Engineer: The target is HisH, a subunit of imidazole glycerol phosphate synthase: MIAIVKDCGTNVASLVYALERIGKTAIVTNDAEIIETASHVILPGVSSATRAMAKLKENNLTEIIKNLKQPVLGICSGMQILFSQSEEGMTATLDIIPGQVKKLMSTQQCVLPHMGWNRVCEIKKNEPLFEDVPDDSYVYYVHSFAVACLPQTIAQSSYAEIFSAAVLHKNFYGVQFHPERSGKIGENILNNFVNL

The starting design is a 79-residue minibinder: GDDDDLTPEERQAINAQVEDLMYDILEEVVFGGQHFDDEEEVRQFLLDKLAEHPGLMEFFTAEQLEYLFAQGREYLEHQ

A model of the two together, with the target as the first chain:
Amino acid sequence: MIAIVKDCGTNVASLVYALERIGKTAIVTNDAEIIETASHVILPGVSSATRAMAKLKENNLTEIIKNLKQPVLGICSGMQILFSQSEEGMTATLDIIPGQVKKLMSTQQCVLPHMGWNRVCEIKKNEPLFEDVPDDSYVYYVHSFAVACLPQTIAQSSYAEIFSAAVLHKNFYGVQFHPERSGKIGENILNNFVNL
Amino acid sequence: GDDDDLTPEERQAINAQVEDLMYDILEEVVFGGQHFDDEEEVRQFLLDKLAEHPGLMEFFTAEQLEYLFAQGREYLEHQ
């Protein structure tokens, strides 16, 4: 049973449909008991880190999530809240992974938000999340904030600067891209996650 | 408008608001359940969203406007 944390992000329909396409059902919930007993937990993202953290605090889920032992996947802002803090709204986040989320550099050639298909590269060897995902595969991004590469980084991308495309710390995975919008590559990544 | 009178700090703050608006508009295109029949329809949707914020519209660079419309066209192609 897969739990998608309600009120962590805004529109989860695409994620529910993506899981259904790989034969998995999910419960969208903010119920702590369901989240704690789920085999896998997803922190969805299409909202700001500030809104995500506010909703987690309102529903008393911050400590529940920090203490989860099963595989957890944070998507986009759901990845970003795994860190210590975010420049987005100057927000203190879950502090599961040391580091800070920062706004990407804006240039004439690299307008924010970073939106569209981009390569995920430097994939860590034998990383289960990326099984059967070739280096330089394309995934779909829409974000203006990112985390620099750090020891927890398991894949990276570049948009004006290099940033963490994916991270892993213990049972907590994060991806900056939207696997639910990334076609077959995204489907493979979601399938890999739900089989952890 | 006369944006040459802005301090560097004011210009940075206004550009951050422009970037935030671009993100909000594009997020609504991608995740808002929109379906567009042709390029004119997506273009009008974007113009309508920009028109909701007339005070910021004058601060978009040509590059930012072209990027916004290019992303709308890309979404139309793959929706």

Where is the site?

Analyst: It lies mostly on the target's loops, including V46, E88, K103, S106, V111 to G116, V142, Y159 and R181, with Y140 on a strand. The starting binder has no reliable placement on the target. All structures here are computed, and each verdict on binding comes from a predicted interface score, not a measurement.

Engineer: Each step mutates the incumbent, the best binder so far. What does E to Q at position 19 do?

Analyst: E19 is in the binder's first helix, with no contacts that can be assigned. Predicted affinity falls. The variant has no dependable pose either, so the structures offer no explanation.

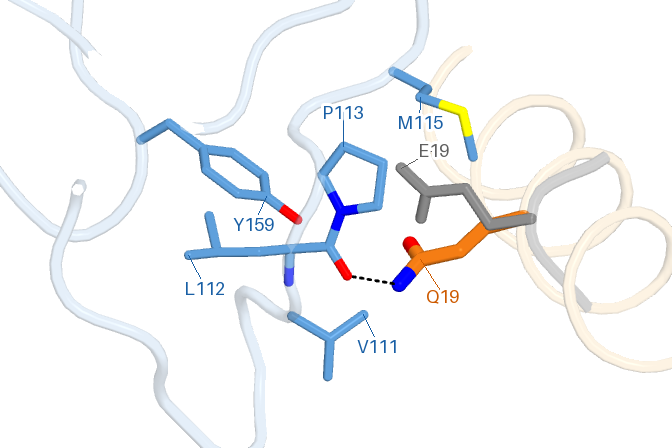
E to Q at position 19, with the old binder laid onto the new pose near target V111, P113 and M115; the old side chain is gray, the new one orange and the target's residues blue. Only one of the repeated predictions is pictured each time, with dashes for its possible hydrogen bonds; some don't hold up in repeat predictions, and the text doesn't count them.

Engineer: And E to D at position 27?

Analyst: E27, in the same helix, also has no known partner. The mutation is predicted to weaken binding. The placement remains uncertain, so the cost of the shorter acid is unexplained.

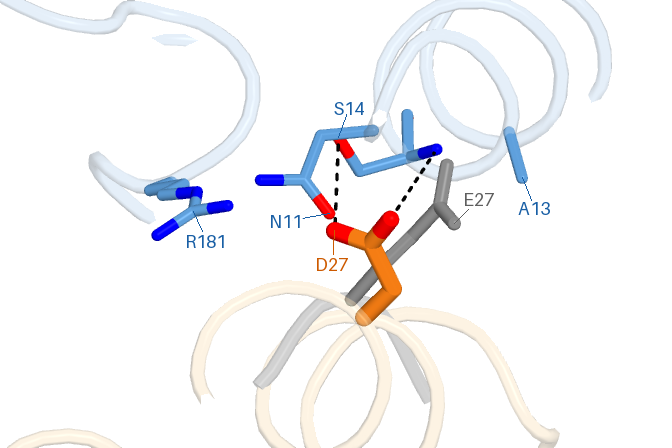
E to D at position 27, with the old binder laid onto the new pose near target N11, S14 and R181.

Engineer: What about E to S at position 63?

Analyst: E63 is in helix 4, again without assignable contacts. Predicted affinity rises sharply, and this variant becomes the incumbent. The binder now has a credible pose, yet S63 makes no lasting contact with the target. Removing a charge or changing the helix locally might help, but the contacts do not say.

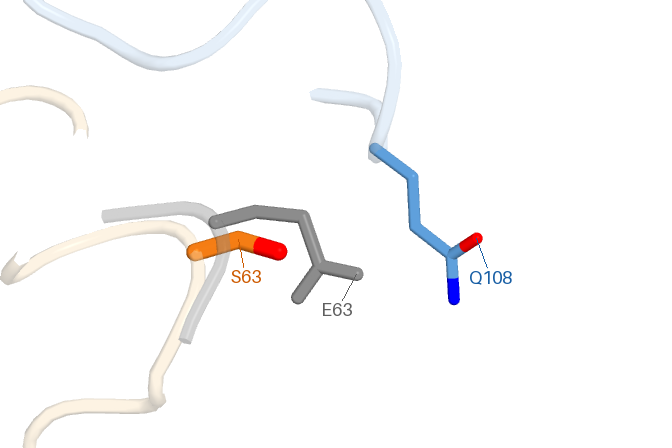
E to S at position 63, with target Q108.

Engineer: With S63 kept, how does Q to N at position 71 fare?

Analyst: Q71, in helix 4, rests against the target's M115. The mutation is predicted to be strongly deleterious. N71 still touches M115, and the binder's M22 gains contact with the target's P113, so no lost contact accounts for the drop. The shorter side chain may fit less well.

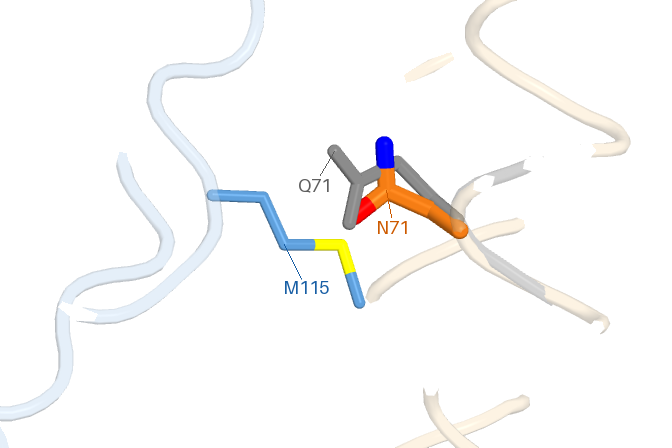
Q to N at position 71, with target M115.

Engineer: Suppose we combine L to Q at position 26, V to F at position 30 and Y to F at position 67.

Analyst: In helix 1, L26 lies against the target's P113 and M115, while V30 touches its R181 and forms a backbone hydrogen bond with it. In helix 4, Y67 contacts the target's V111 and P113 and hydrogen-bonds to the backbone of P113 and M115. Predicted affinity is far lower, and the pose becomes unreliable. Added polarity, added bulk or the missing hydroxyl could each be responsible; this step cannot separate them.

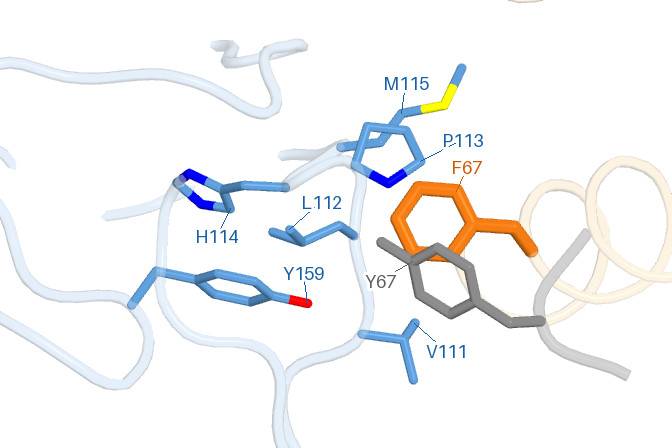
Y to F at position 67, with target V111 to M115 and Y159.

Engineer: What does L to K at position 26 do alone?

Analyst: It replaces the leucine that covers the target's P113 and M115. This is predicted to weaken binding greatly. No clear pose survives, probably because a charged side chain suits that nonpolar patch poorly.

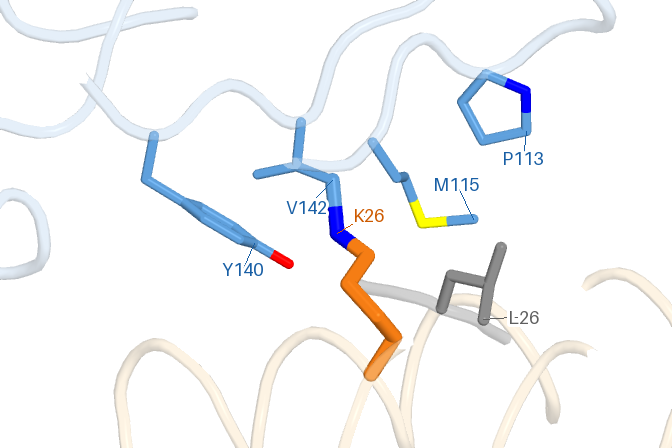
L to K at position 26, with target P113, M115, Y140 and V142.

Engineer: And E to I at position 19?

Analyst: In the incumbent, E19 touches the target's K103 and L112, with a salt bridge to K103 and a hydrogen bond to S106. Predicted affinity falls steeply, and the placement turns uncertain. Isoleucine can make neither polar interaction, which is the likely cost.

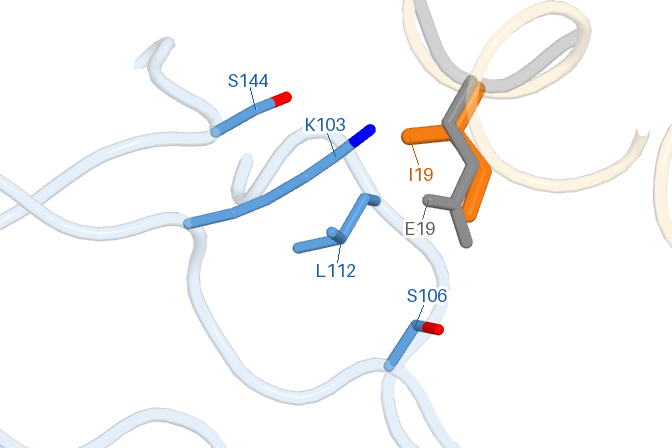
E to I at position 19, with the variant laid onto the earlier pose near target K103, S106 and L112.

Engineer: How about E to Q at position 27?

Analyst: E27 leans on the target's V46. The mutation is predicted to be neutral, so the incumbent stays. Q27 only grazes the target's V46, S47 and V142, suggesting that the charge here contributes little.

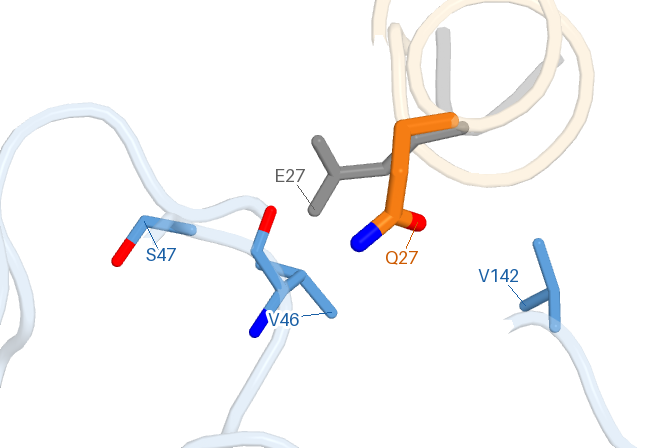
E to Q at position 27, with target V46, S47 and V142.

Engineer: What happens with Y to F at position 67 by itself?

Analyst: Y67 sits against the target's V111 and P113 and hydrogen-bonds to that loop's backbone. The variant is far inferior by the score and has no trustworthy pose. Phenylalanine lacks only the hydroxyl, so that group probably anchors the ring to the loop. This mutation alone could account for the earlier triple's drop, though that does not clear the other two.

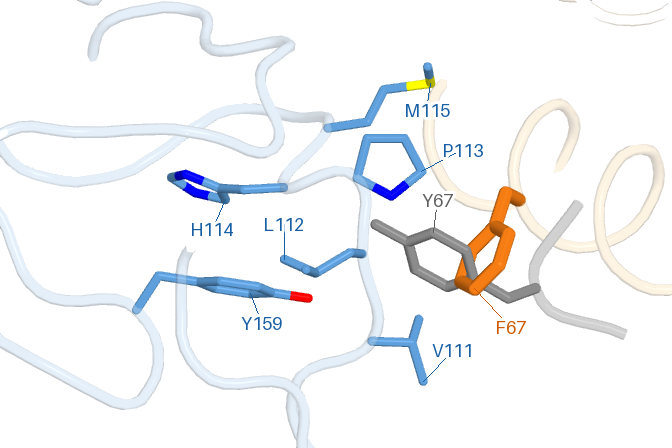
Y to F at position 67, with target V111 to M115 and Y159.

Engineer: What of Q to K at position 71?

Analyst: Q71 contacts the target's M115. The mutation is predicted to strengthen binding and joins S63 in the incumbent. K71 keeps that contact and adds a hydrogen bond to the M115 backbone. The binder's V30 also gains the target's Y140, and Y67 gains hydrogen bonds to the target's Y159 and V111 backbone. Reach may be what matters: lysine can lie along the methionine and still donate a hydrogen bond, whereas the short asparagine fares worse than glutamine.

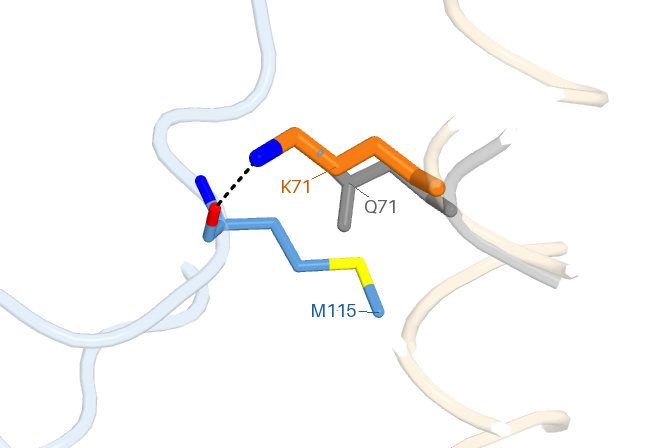
Q to K at position 71, with target M115.

Engineer: On that incumbent, what does E to D at position 39 do?

Analyst: E39, in helix 2, has no persistent target contact. Predicted affinity is essentially unchanged, and the mutation is not kept. D39 is likewise off the interface and retains the charge.

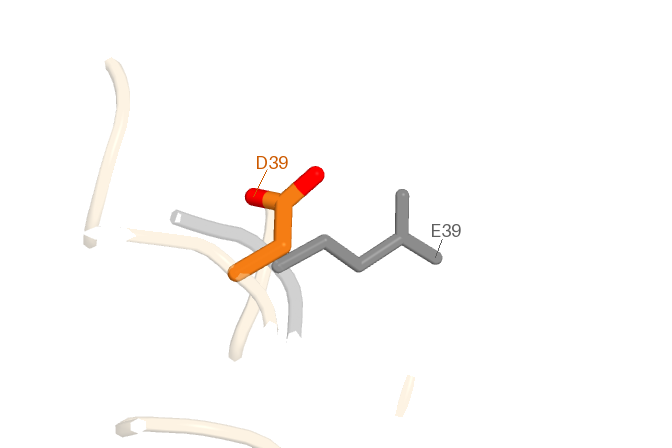
E to D at position 39, with no target residue close enough to draw.

Engineer: And E to Q at position 19 in this background?

Analyst: E19 holds its salt bridge to the target's K103 and its hydrogen bond to S106. The mutation is predicted to be severely deleterious, and the pose is no longer dependable. Glutamine has nearly the same shape and can still hydrogen-bond, which points to the negative charge as the important feature.

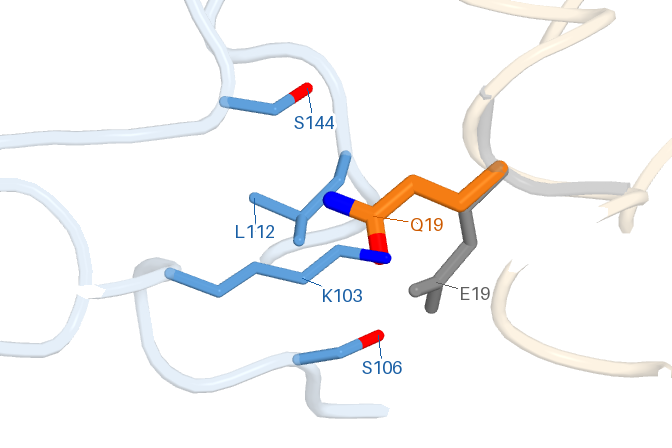
E to Q at position 19, with the variant laid onto the earlier pose near target K103, S106 and L112.

Engineer: What about E to Y at position 19?

Analyst: The same glutamate, paired with the target's K103 and S106, gives way to a ring. Predicted affinity is much lower, with no settled pose. A bulky, neutral side chain apparently cannot stand in for the ion pair, even with a hydroxyl.

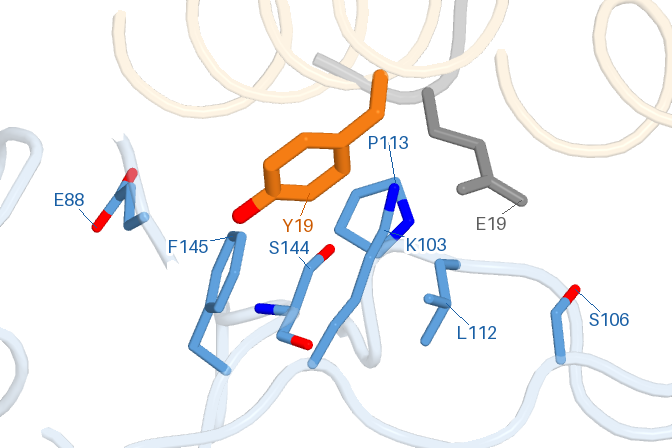
E to Y at position 19, with target residues including E88, K103, S106 and L112.

Engineer: How does A to N at position 51 fare?

Analyst: A51, in helix 2, makes no regular contact with the target. The variant is level by the score, and the incumbent stands. N51 makes none either, which probably explains the tolerance.

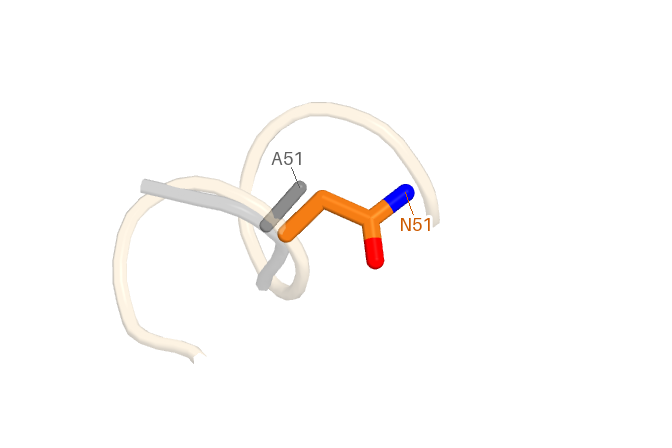
A to N at position 51, with no target residue close enough to draw.

Engineer: Take E to D at position 19, E to G at position 27 and Y to A at position 67 together.

Analyst: E19 engages the target's K103 and S106, and E27 now hydrogen-bonds to the target's S47 backbone. Y67 lies on the target's V111 and P113, hydrogen-bonding to their backbone and to Y159. The combination is predicted to weaken binding drastically, and the placement becomes doubtful. Losing the tyrosine might suffice, given the phenylalanine result. Aspartate may also fall short of K103, and glycine may loosen the helix, but neither effect is isolated.

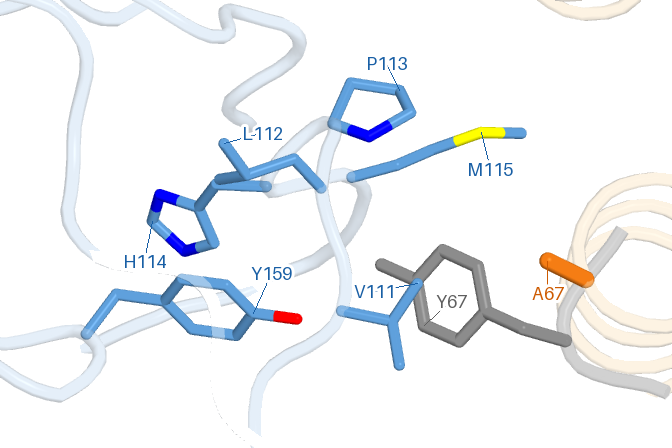
Y to A at position 67, with target V111 to M115 and Y159.

Engineer: What about E to Q at position 19, L to H at position 26 and Y to W at position 75?

Analyst: E19 pairs with the target's K103 and S106, and L26 covers its P113 and M115. Y75, in helix 4, just brushes the target's M115, Y140 and R181. Predicted affinity falls a long way, although a pose remains.

Q19 hydrogen-bonds to the target's K103 and touches L112, without the salt bridge. H26 leaves P113 for contacts with M115, Y140 and V142, including a hydrogen bond to Y140, while W75 only skims M115 and Y140. The binder's V30 loses Y140, and Y67 loses its bonds to V111 and Y159. Q19 is a plausible cause, since it is costly alone, but the others' shares are unknown.

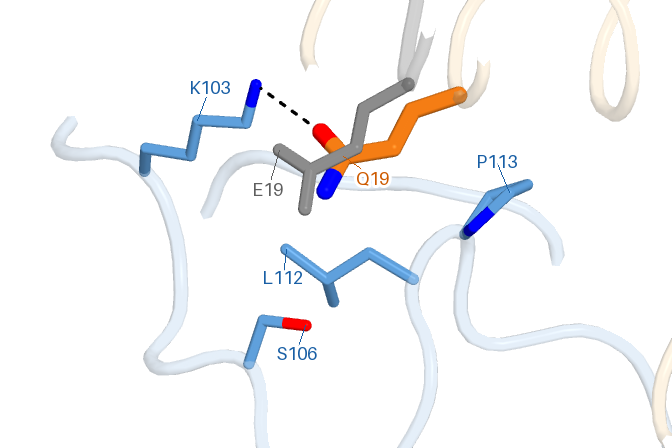
E to Q at position 19, with target K103, S106, L112 and P113.

Engineer: And Y to K at position 23, E to D at position 40 and Y to W at position 75?

Analyst: Y23, in helix 1, lies against the target's P113, V142 and H143. E40, in helix 2, has no stable target contact, and Y75 is only lightly engaged. The combination is predicted to be beneficial and becomes the incumbent.

K23 keeps the contact with the target's P113 and forms a salt bridge with its E88. W75 settles against the target's Y140 and R181, the binder's F31 gains the target's N11, and D40 stays off the interface. The new ion pair and the larger ring are both plausible contributors, but neither is tested alone.

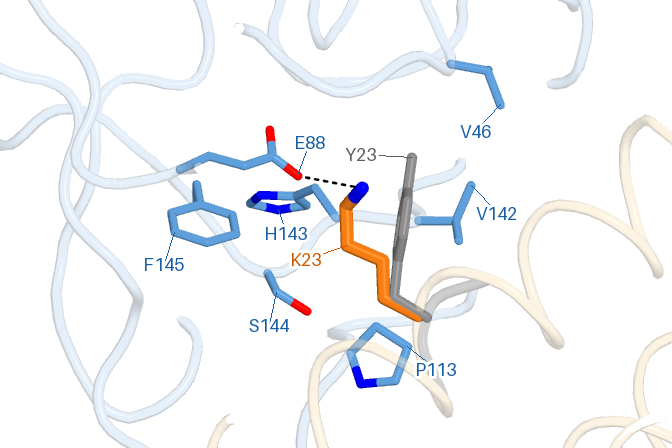
Y to K at position 23, with target residues including E88, P113, V142 and H143.

Engineer: Which design is best overall?

Analyst: That one, carrying K23, D40, S63, K71 and W75. Its interface is modelled with confidence, and its predicted affinity is far higher than the starting design's.

Its sequence is: GDDDDLTPEERQAINAQVEDLMKDILEEVVFGGQHFDDEDEVRQFLLDKLAEHPGLMEFFTASQLEYLFAKGREWLEHQ

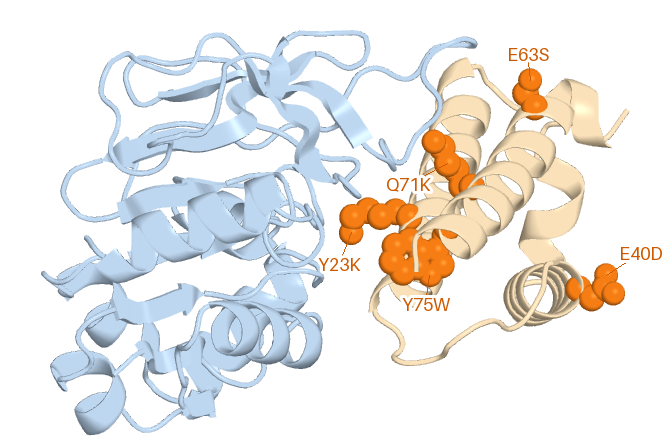
The whole final complex, with the target pale blue, the binder pale orange and the side chains that differ from the start as orange spheres.

Engineer: So what does this target want from a binder?

Analyst: The predictions favor nonpolar contact around the target's P113 and M115, supported by charge pairs and backbone hydrogen bonds, all supplied by helices 1 and 4. The best-supported binder choices are glutamate at 19 for the target's K103 and S106, leucine at 26 for its nonpolar patch, tyrosine at 67 for its loop backbone and Y159, and lysine at 71 for M115. Serine is strongly preferred to glutamate at 63, for reasons the contacts leave open.

Other binder residues contribute in the model without individual tests. D20 pairs with the target's K103, and K23 with its E88. V30 and W75 meet the target's Y140 and R181, and F31 lies among its N11, V46, V142, H178 and R181.

The predictions argue against neutralizing binder position 19, putting lysine at 26, removing the hydroxyl at 67 or shortening 71 to asparagine. Glutamine at 27 and the mutations tried at 39 and 51, away from the interface, make little predicted difference.